Reading a nanobody interface on ribosomal protein bS16

A lone phenylalanine, set in a helix among aliphatic side chains and ringed by polar and charged ones, marks our site on the small ribosomal subunit protein bS16 of Rickettsia bellii. All complexes here are modelled, and every binding outcome is a prediction drawn from them, not a measurement.

The target: MAVKIRLARGGAKKRPFYRVVVANATAPRDGDFLEKVGTYNPMLAKDSNERVVLKADRVEYWLKSGAKPTDRVARFIEQAGIALPEKVKKEMEVKLKNRKAKPSKKEAKEA

The starting nanobody: EVQLVESGGGLVQPGGSLTLSCAASGSISSFINTAWYRQAPGKKRELVAGIFSHGVTGKADSVKGRFTISRDNAKNSVYLQMNSLRAEDTAVYYCAVITSIVRGPSHWGQGTLVTVSS

Predicted complex (target, then binder):
Amino acid sequence: MAVKIRLARGGAKKRPFYRVVVANATAPRDGDFLEKVGTYNPMLAKDSNERVVLKADRVEYWLKSGAKPTDRVARFIEQAGIALPEKVKKEMEVKLKNRKAKPSKKEAKEA
Amino acid sequence: EVQLVESGGGLVQPGGSLTLSCAASGSISSFINTAWYRQAPGKKRELVAGIFSHGVTGKADSVKGRFTISRDNAKNSVYLQMNSLRAEDTAVYYCAVITSIVRGPSHWGQGTLVTVSS
């Protein structure tokens, strides 16, 4: 069963607030999760220490256990100076490469 | 304002060991993370190891089992013990502090060169 580290929306209408949660991939976004490991408050200034908060030890535990972070969460993990597993880093590099080098519809059809 | 000074770099043979030191002007236990990064010629700077404010450590897969990060709060210093050095460890090593996750590393030392000769 796949486990993800992802953002779960909370907060008030018009004032989004996200929890960084570990959850089964099949769980509804607004449903149950295994653990809250951080927060993301996009209403705070970009230089605020509290805009993104991560529990580093809990994030590392779940990463070692095979949890897969979403792209946004993986970026937060890197910026926090938390080591990502090589598999996750490689997947991120492939996705970034594919975005930049994505062929036109004509070229994709011929391939 | 935080100032960081790295030391301990040098020339070493493959299989050898070095200890890098990072002395900080501010309290290192108050930062989210104090970490070592390295940059080899022609490559992007990469995370090597970090030590968090509450003492949890992490390290890149490439150095697992060979490098150890530690901290001495009384000396306001962070150390990187590097064992079983390989040619691919040749790089300039930088100490950095992270005070905000969104911004990532915010203050850097000037770096210390490690050359693993062969």

Numbering runs sequentially along each chain, not by an antibody scheme. From CDR3, binder I101 rests on that phenylalanine, target F76, and on neighbouring V52, V53, L54, Q79 and A80. Every swap is in the binder, and each variant faces the incumbent, the best design so far.

If we make N33->G, V56->S and P105->N, does predicted binding suffer?

Result: Yes, severely. In the incumbent, binder N33 hydrogen-bonds to the backbone of target A80 and G81, V56 leans on target D57, and P105 grazes target Q79. The variant finds no reliable pose. Glycine cannot make those side-chain bonds, but we cannot single out one swap.

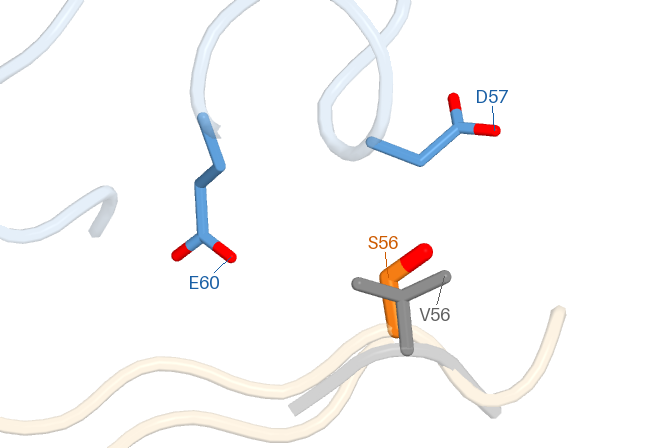
V56->S overlaid on the earlier pose near target D57 and E60, with the old side chain gray, the new orange and target residues blue. Throughout, dashed lines are the polar contacts of just the one model drawn; the text follows the consensus of the predictions, so the two can differ.

How would you classify K59->A, S100->G and V102->L together: predicted to enhance affinity, reduce it or neither?

Result: Strongly affinity-reducing, by prediction. Binder V102 sits against target R51 and V52 and bonds through its backbone to Q79, while K59 and S100 only brush the target. No convincing complex emerges. Leucine may crowd its neighbours, or glycine may loosen the loop.

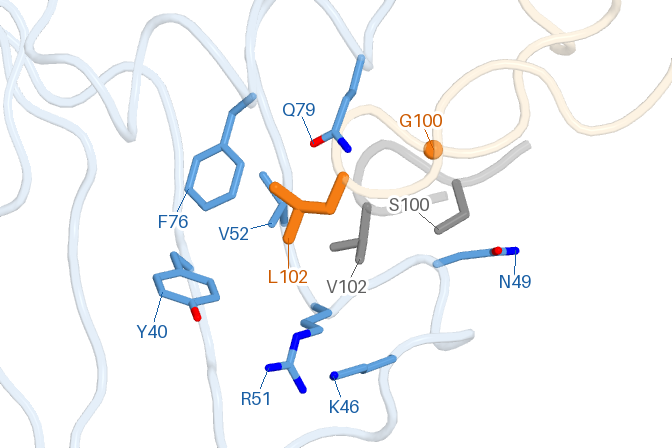
V102->L and S100->G on the earlier pose, near target K46, N49, R51, V52 and Q79.

I'm curious: does G58->T leave the target more firmly bound in the model?

Result: Yes, predicted binding is firmer. This CDR2 glycine scarcely reaches target E60. Threonine hydrogen-bonds to E60 and the backbone of target A83, and rests against target I82, apparently filling unused space. This variant becomes the incumbent.

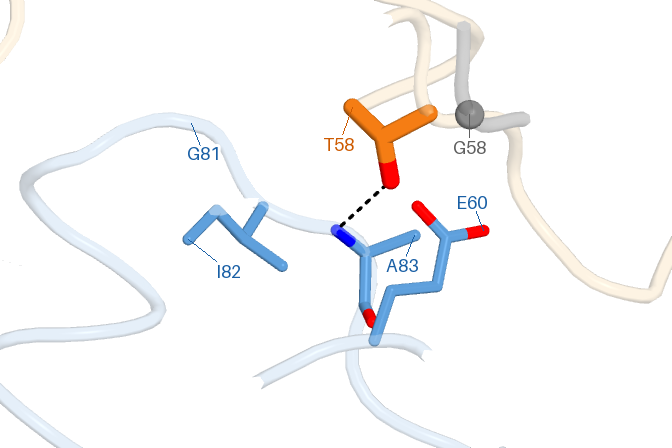
G58->T with target E60, G81, I82 and A83.

Would modelled binding suffer from T58->S?

Result: No, it is predicted to hold about steady. Serine keeps both hydrogen bonds but loses contact with target I82, and binder I101 slips off target Q79. The hydroxyl seems to matter more than the methyl. The incumbent keeps T58.

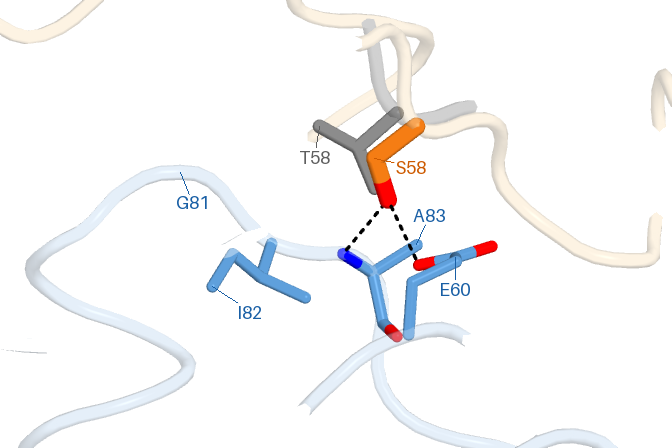
T58->S with target E60, G81, I82 and A83.

Is K59->H enhancing, reducing or neutral for computed affinity?

Result: Roughly neutral, as computed. Either side chain only skims target E60 and A83, so lysine's charge appears dispensable. Binder S100 gains a hydrogen bond to the backbone of target K46, without evident benefit. K59 stays.

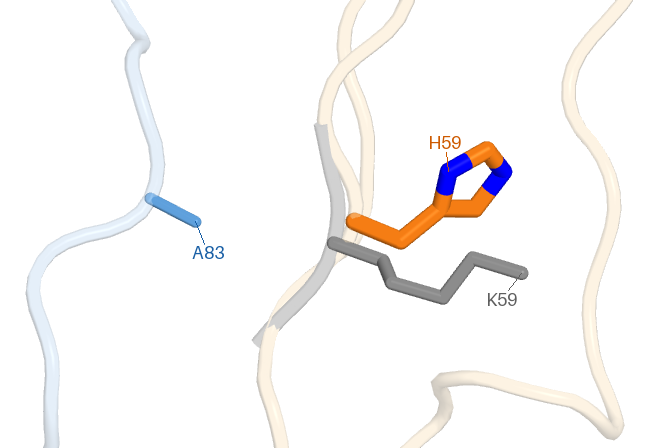
K59->H beside target A83.

Do you expect a firmer hold from I98->H, T99->L and P105->N?

Result: No, the predicted hold is far weaker. In CDR3, binder I98 lies against target A80, while T99 and P105 lightly touch target N49 and Q79, respectively. The variant has no dependable placement. Polar histidine may suit alanine's methyl poorly, or losing proline may relax the loop.

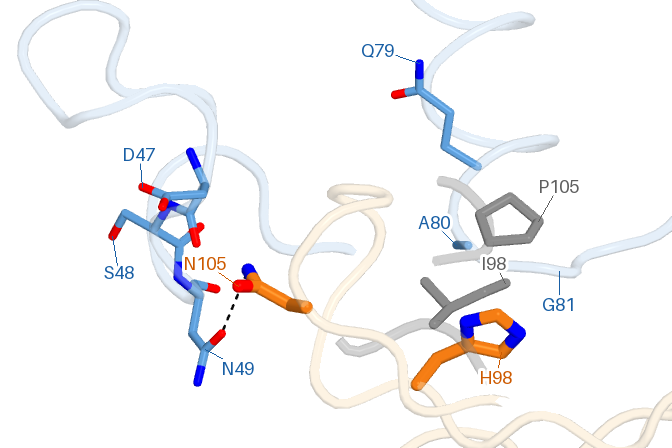
I98->H and P105->N with target N49, Q79, A80 and G81.

Suppose we make T57->R and T58->N: does predicted binding suffer?

Result: Yes, greatly. Binder T57 hardly meets target E60, whereas T58 bonds to both E60 and the target's A83 backbone. The variant cannot be positioned with confidence. Arginine near a glutamate sounds attractive, but it may not fit, and asparagine may miss the hydroxyl's geometry.

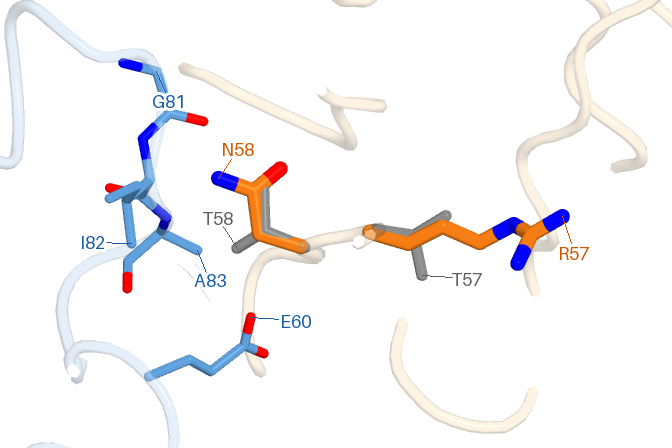
T57->R and T58->N on the earlier pose, near target E60, I82 and A83.

Where would you class I28->T, V56->S and K59->Y: raising, lowering or preserving predicted affinity?

Result: Lowering it sharply. Binder I28 has no stable target contact and K59 only marginal ones, while V56 rests on target D57. No trustworthy pose results. Both variants carrying V56->S fare badly, which casts suspicion on it, though neither isolates it.

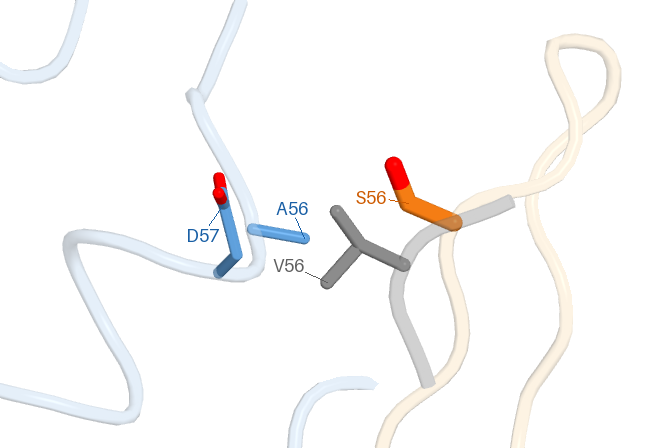
V56->S with target A56 and D57.

What is your view of T57->V: is the modelled grip firmer than the incumbent's?

Result: No, it is much weaker. Threonine only grazes target E60, yet replacing its hydroxyl with a methyl leaves no settled pose. The contacts do not explain this; perhaps the hydroxyl supports the shape of CDR2.

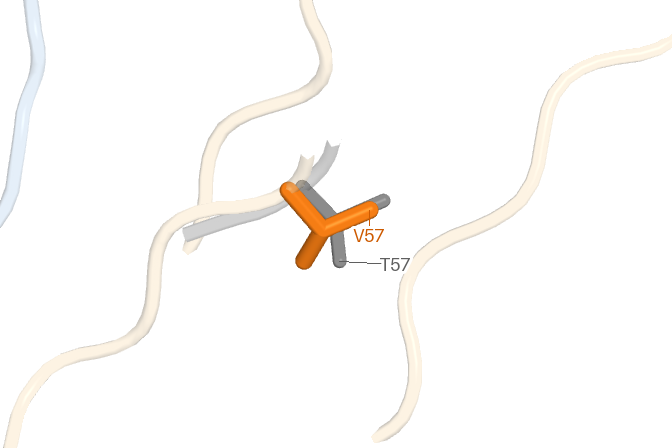
T57->V on the earlier pose, with no target residue near enough to draw.

If T58->S and V102->S are made together, does computed binding suffer?

Result: No, it is actually predicted to improve. Binder S58 keeps its hydrogen bonds while giving up target I82. Binder S102 trades contact with target V52 for K46, keeps its backbone bond to Q79, and now hydrogen-bonds to R51 as well as touching it. Elsewhere, binder I32 meets target N49, and binder S100 touches target D47 and bonds to the K46 backbone.

Since T58->S alone is neutral, V102->S probably supplies the gain, its hydroxyl suiting this basic, polar loop. Both swaps enter the incumbent.

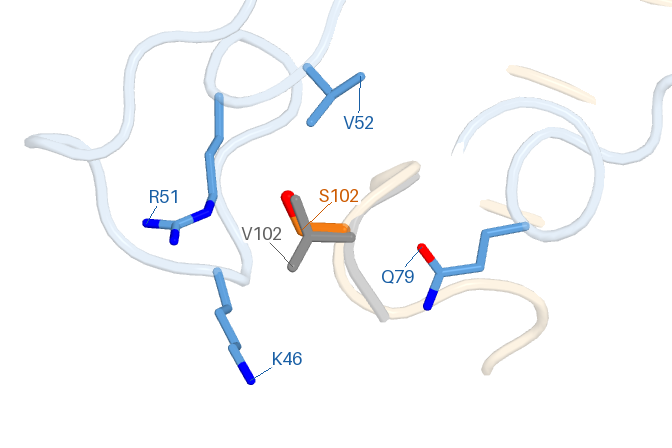
V102->S with target K46, R51, V52 and Q79.

How do you classify S30->G, T99->F and S100->A for predicted affinity: enhancing, reducing or neutral?

Result: Affinity-enhancing in the model. Binder F99 lies against target N49, which threonine barely reaches. Binder A100 still touches target D47 but loses serine's bonds to the backbone of target K46 and S48, and binder I32 leaves N49. Position 30 makes no lasting contact either way. A ring against an amide may outweigh those losses, though the credit cannot be divided. All three swaps are carried forward.

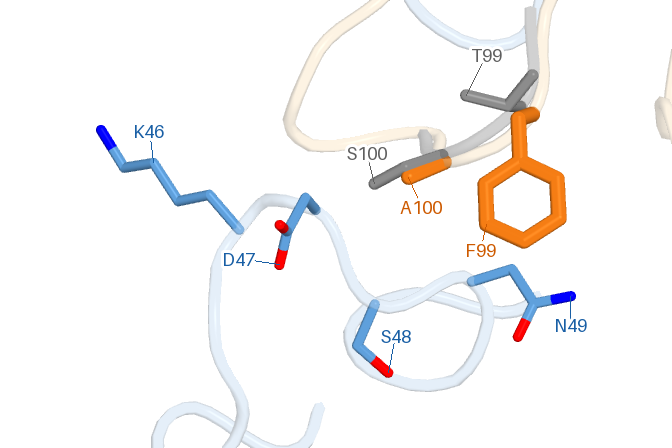
S100->A and T99->F with target K46, D47, S48 and N49.

I wonder whether I98->T, F99->Q and I101->V tighten the predicted hold: do they?

Result: No, they loosen it. Binder T98 loses target A80, Q99 merely brushes target D47 and N49, and V101 no longer reaches target V53 and L54. Binder F52 picks up target A80, but binder N33 loses its bonds to the target backbone. Reduced hydrophobic bulk across CDR3 is a plausible shared cause.

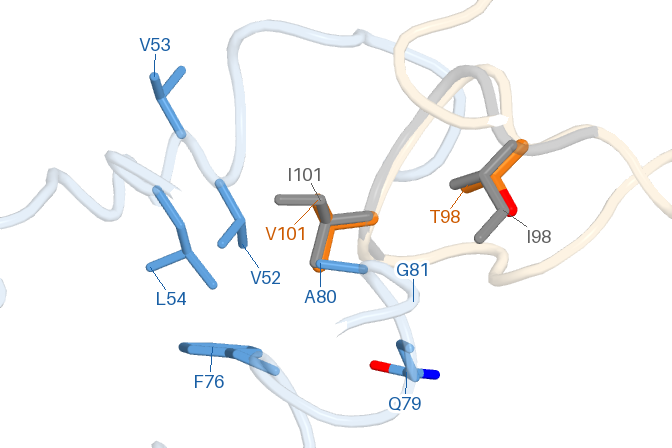
I101->V and I98->T with target V52, V53, L54, F76 and A80.

Would T57->Y harm predicted binding?

Result: Yes, badly. Threonine's faint contact with target E60 gives way to a complex with no reliable arrangement. Bulk alone is an unlikely explanation, since the similarly poor valine is about threonine's size. Perhaps this position needs to be both small and polar.

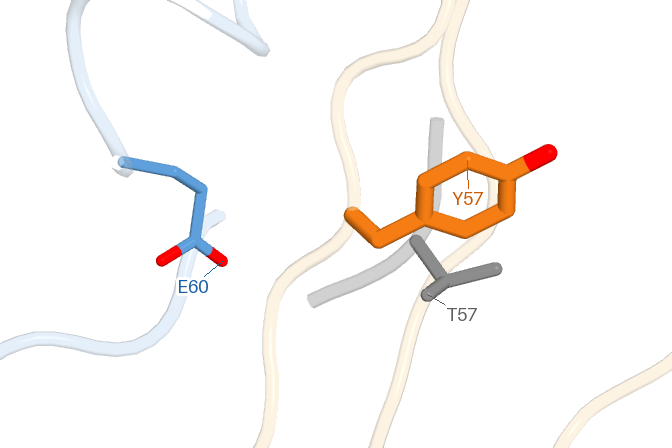
T57->Y on the earlier pose, near target E60.

Which label fits F99->D in the model: affinity-enhancing, affinity-reducing or neutral?

Result: Predicted affinity is greatly reduced. The ring that covers target N49 is gone, and no clear pose remains. Aspartate would also bring negative charge near target D47, so repulsion may compound the lost surface.

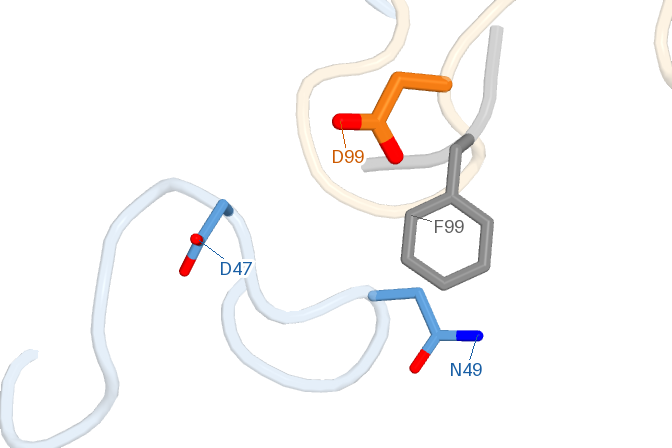
F99->D on the earlier pose, near target D47 and N49.

Tell me, do K59->Y and F99->E leave the target more firmly bound in the prediction?

Result: No, far less firmly, as modelled. The binder shifts, and neither new residue keeps a steady contact, so the packing on target N49 disappears. Binder S102 loses target K46 and R51, and binder R103 loses target D47. This fits an aversion to acids at position 99, although tyrosine may contribute.

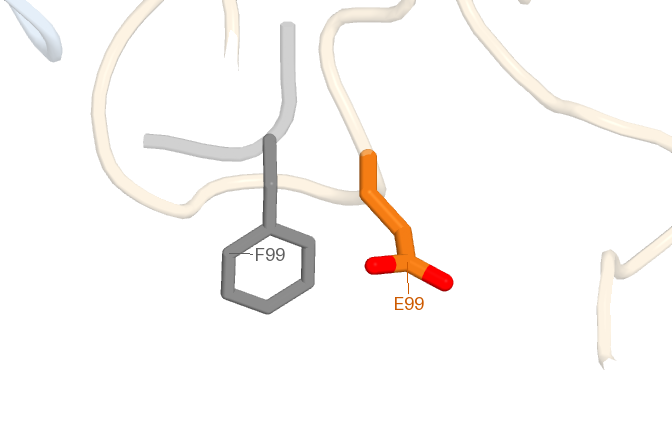
F99->E with the old binder laid onto the new pose and no target residue near enough to draw.

If we make G104->Q, does modelled binding suffer?

Result: Yes, heavily. This CDR3 glycine only skims target Q79, and with glutamine the binder cannot be reliably placed. So slight a contact explains little; the loop may need glycine's backbone freedom, or lack room for a side chain.

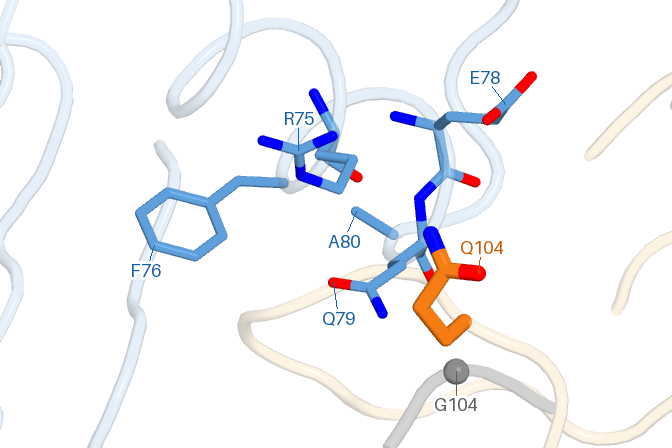
G104->Q on the earlier pose, near target R75, F76, E78, Q79 and A80.

The best design overall carries S30->G, G58->S, T99->F, S100->A and V102->S. It is predicted to bind far better than the start, with a confidently modelled interface.

Its sequence: EVQLVESGGGLVQPGGSLTLSCAASGSISGFINTAWYRQAPGKKRELVAGIFSHGVTSKADSVKGRFTISRDNAKNSVYLQMNSLRAEDTAVYYCAVIFAISRGPSHWGQGTLVTVSS

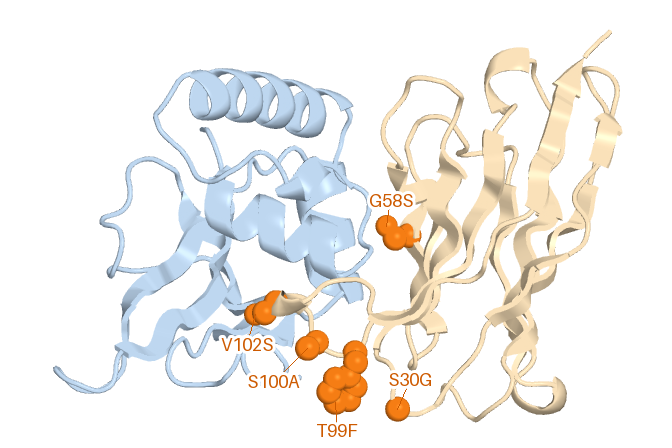
The final complex, with the target pale blue, the binder pale orange and side chains that differ from the start as orange spheres.

So what does this target want? The predictions favor a hydrophobic centre, with binder I101 on the patch around target F76, I98 on target A80, and L47 and F52 against target I82. At the edges, they favor binder F99 on target N49 and V56 on target A56 and D57. Small polar side chains supply hydrogen bonds: binder N33 to the backbone of target A80 and G81, serine or threonine at 58 to target E60 and the A83 backbone, and serine at 102 to target R51.

The predictions disfavor acids at binder position 99 and trimming CDR3's hydrophobic residues together. They also favor leaving binder T57 and G104 alone, however little those residues touch the target.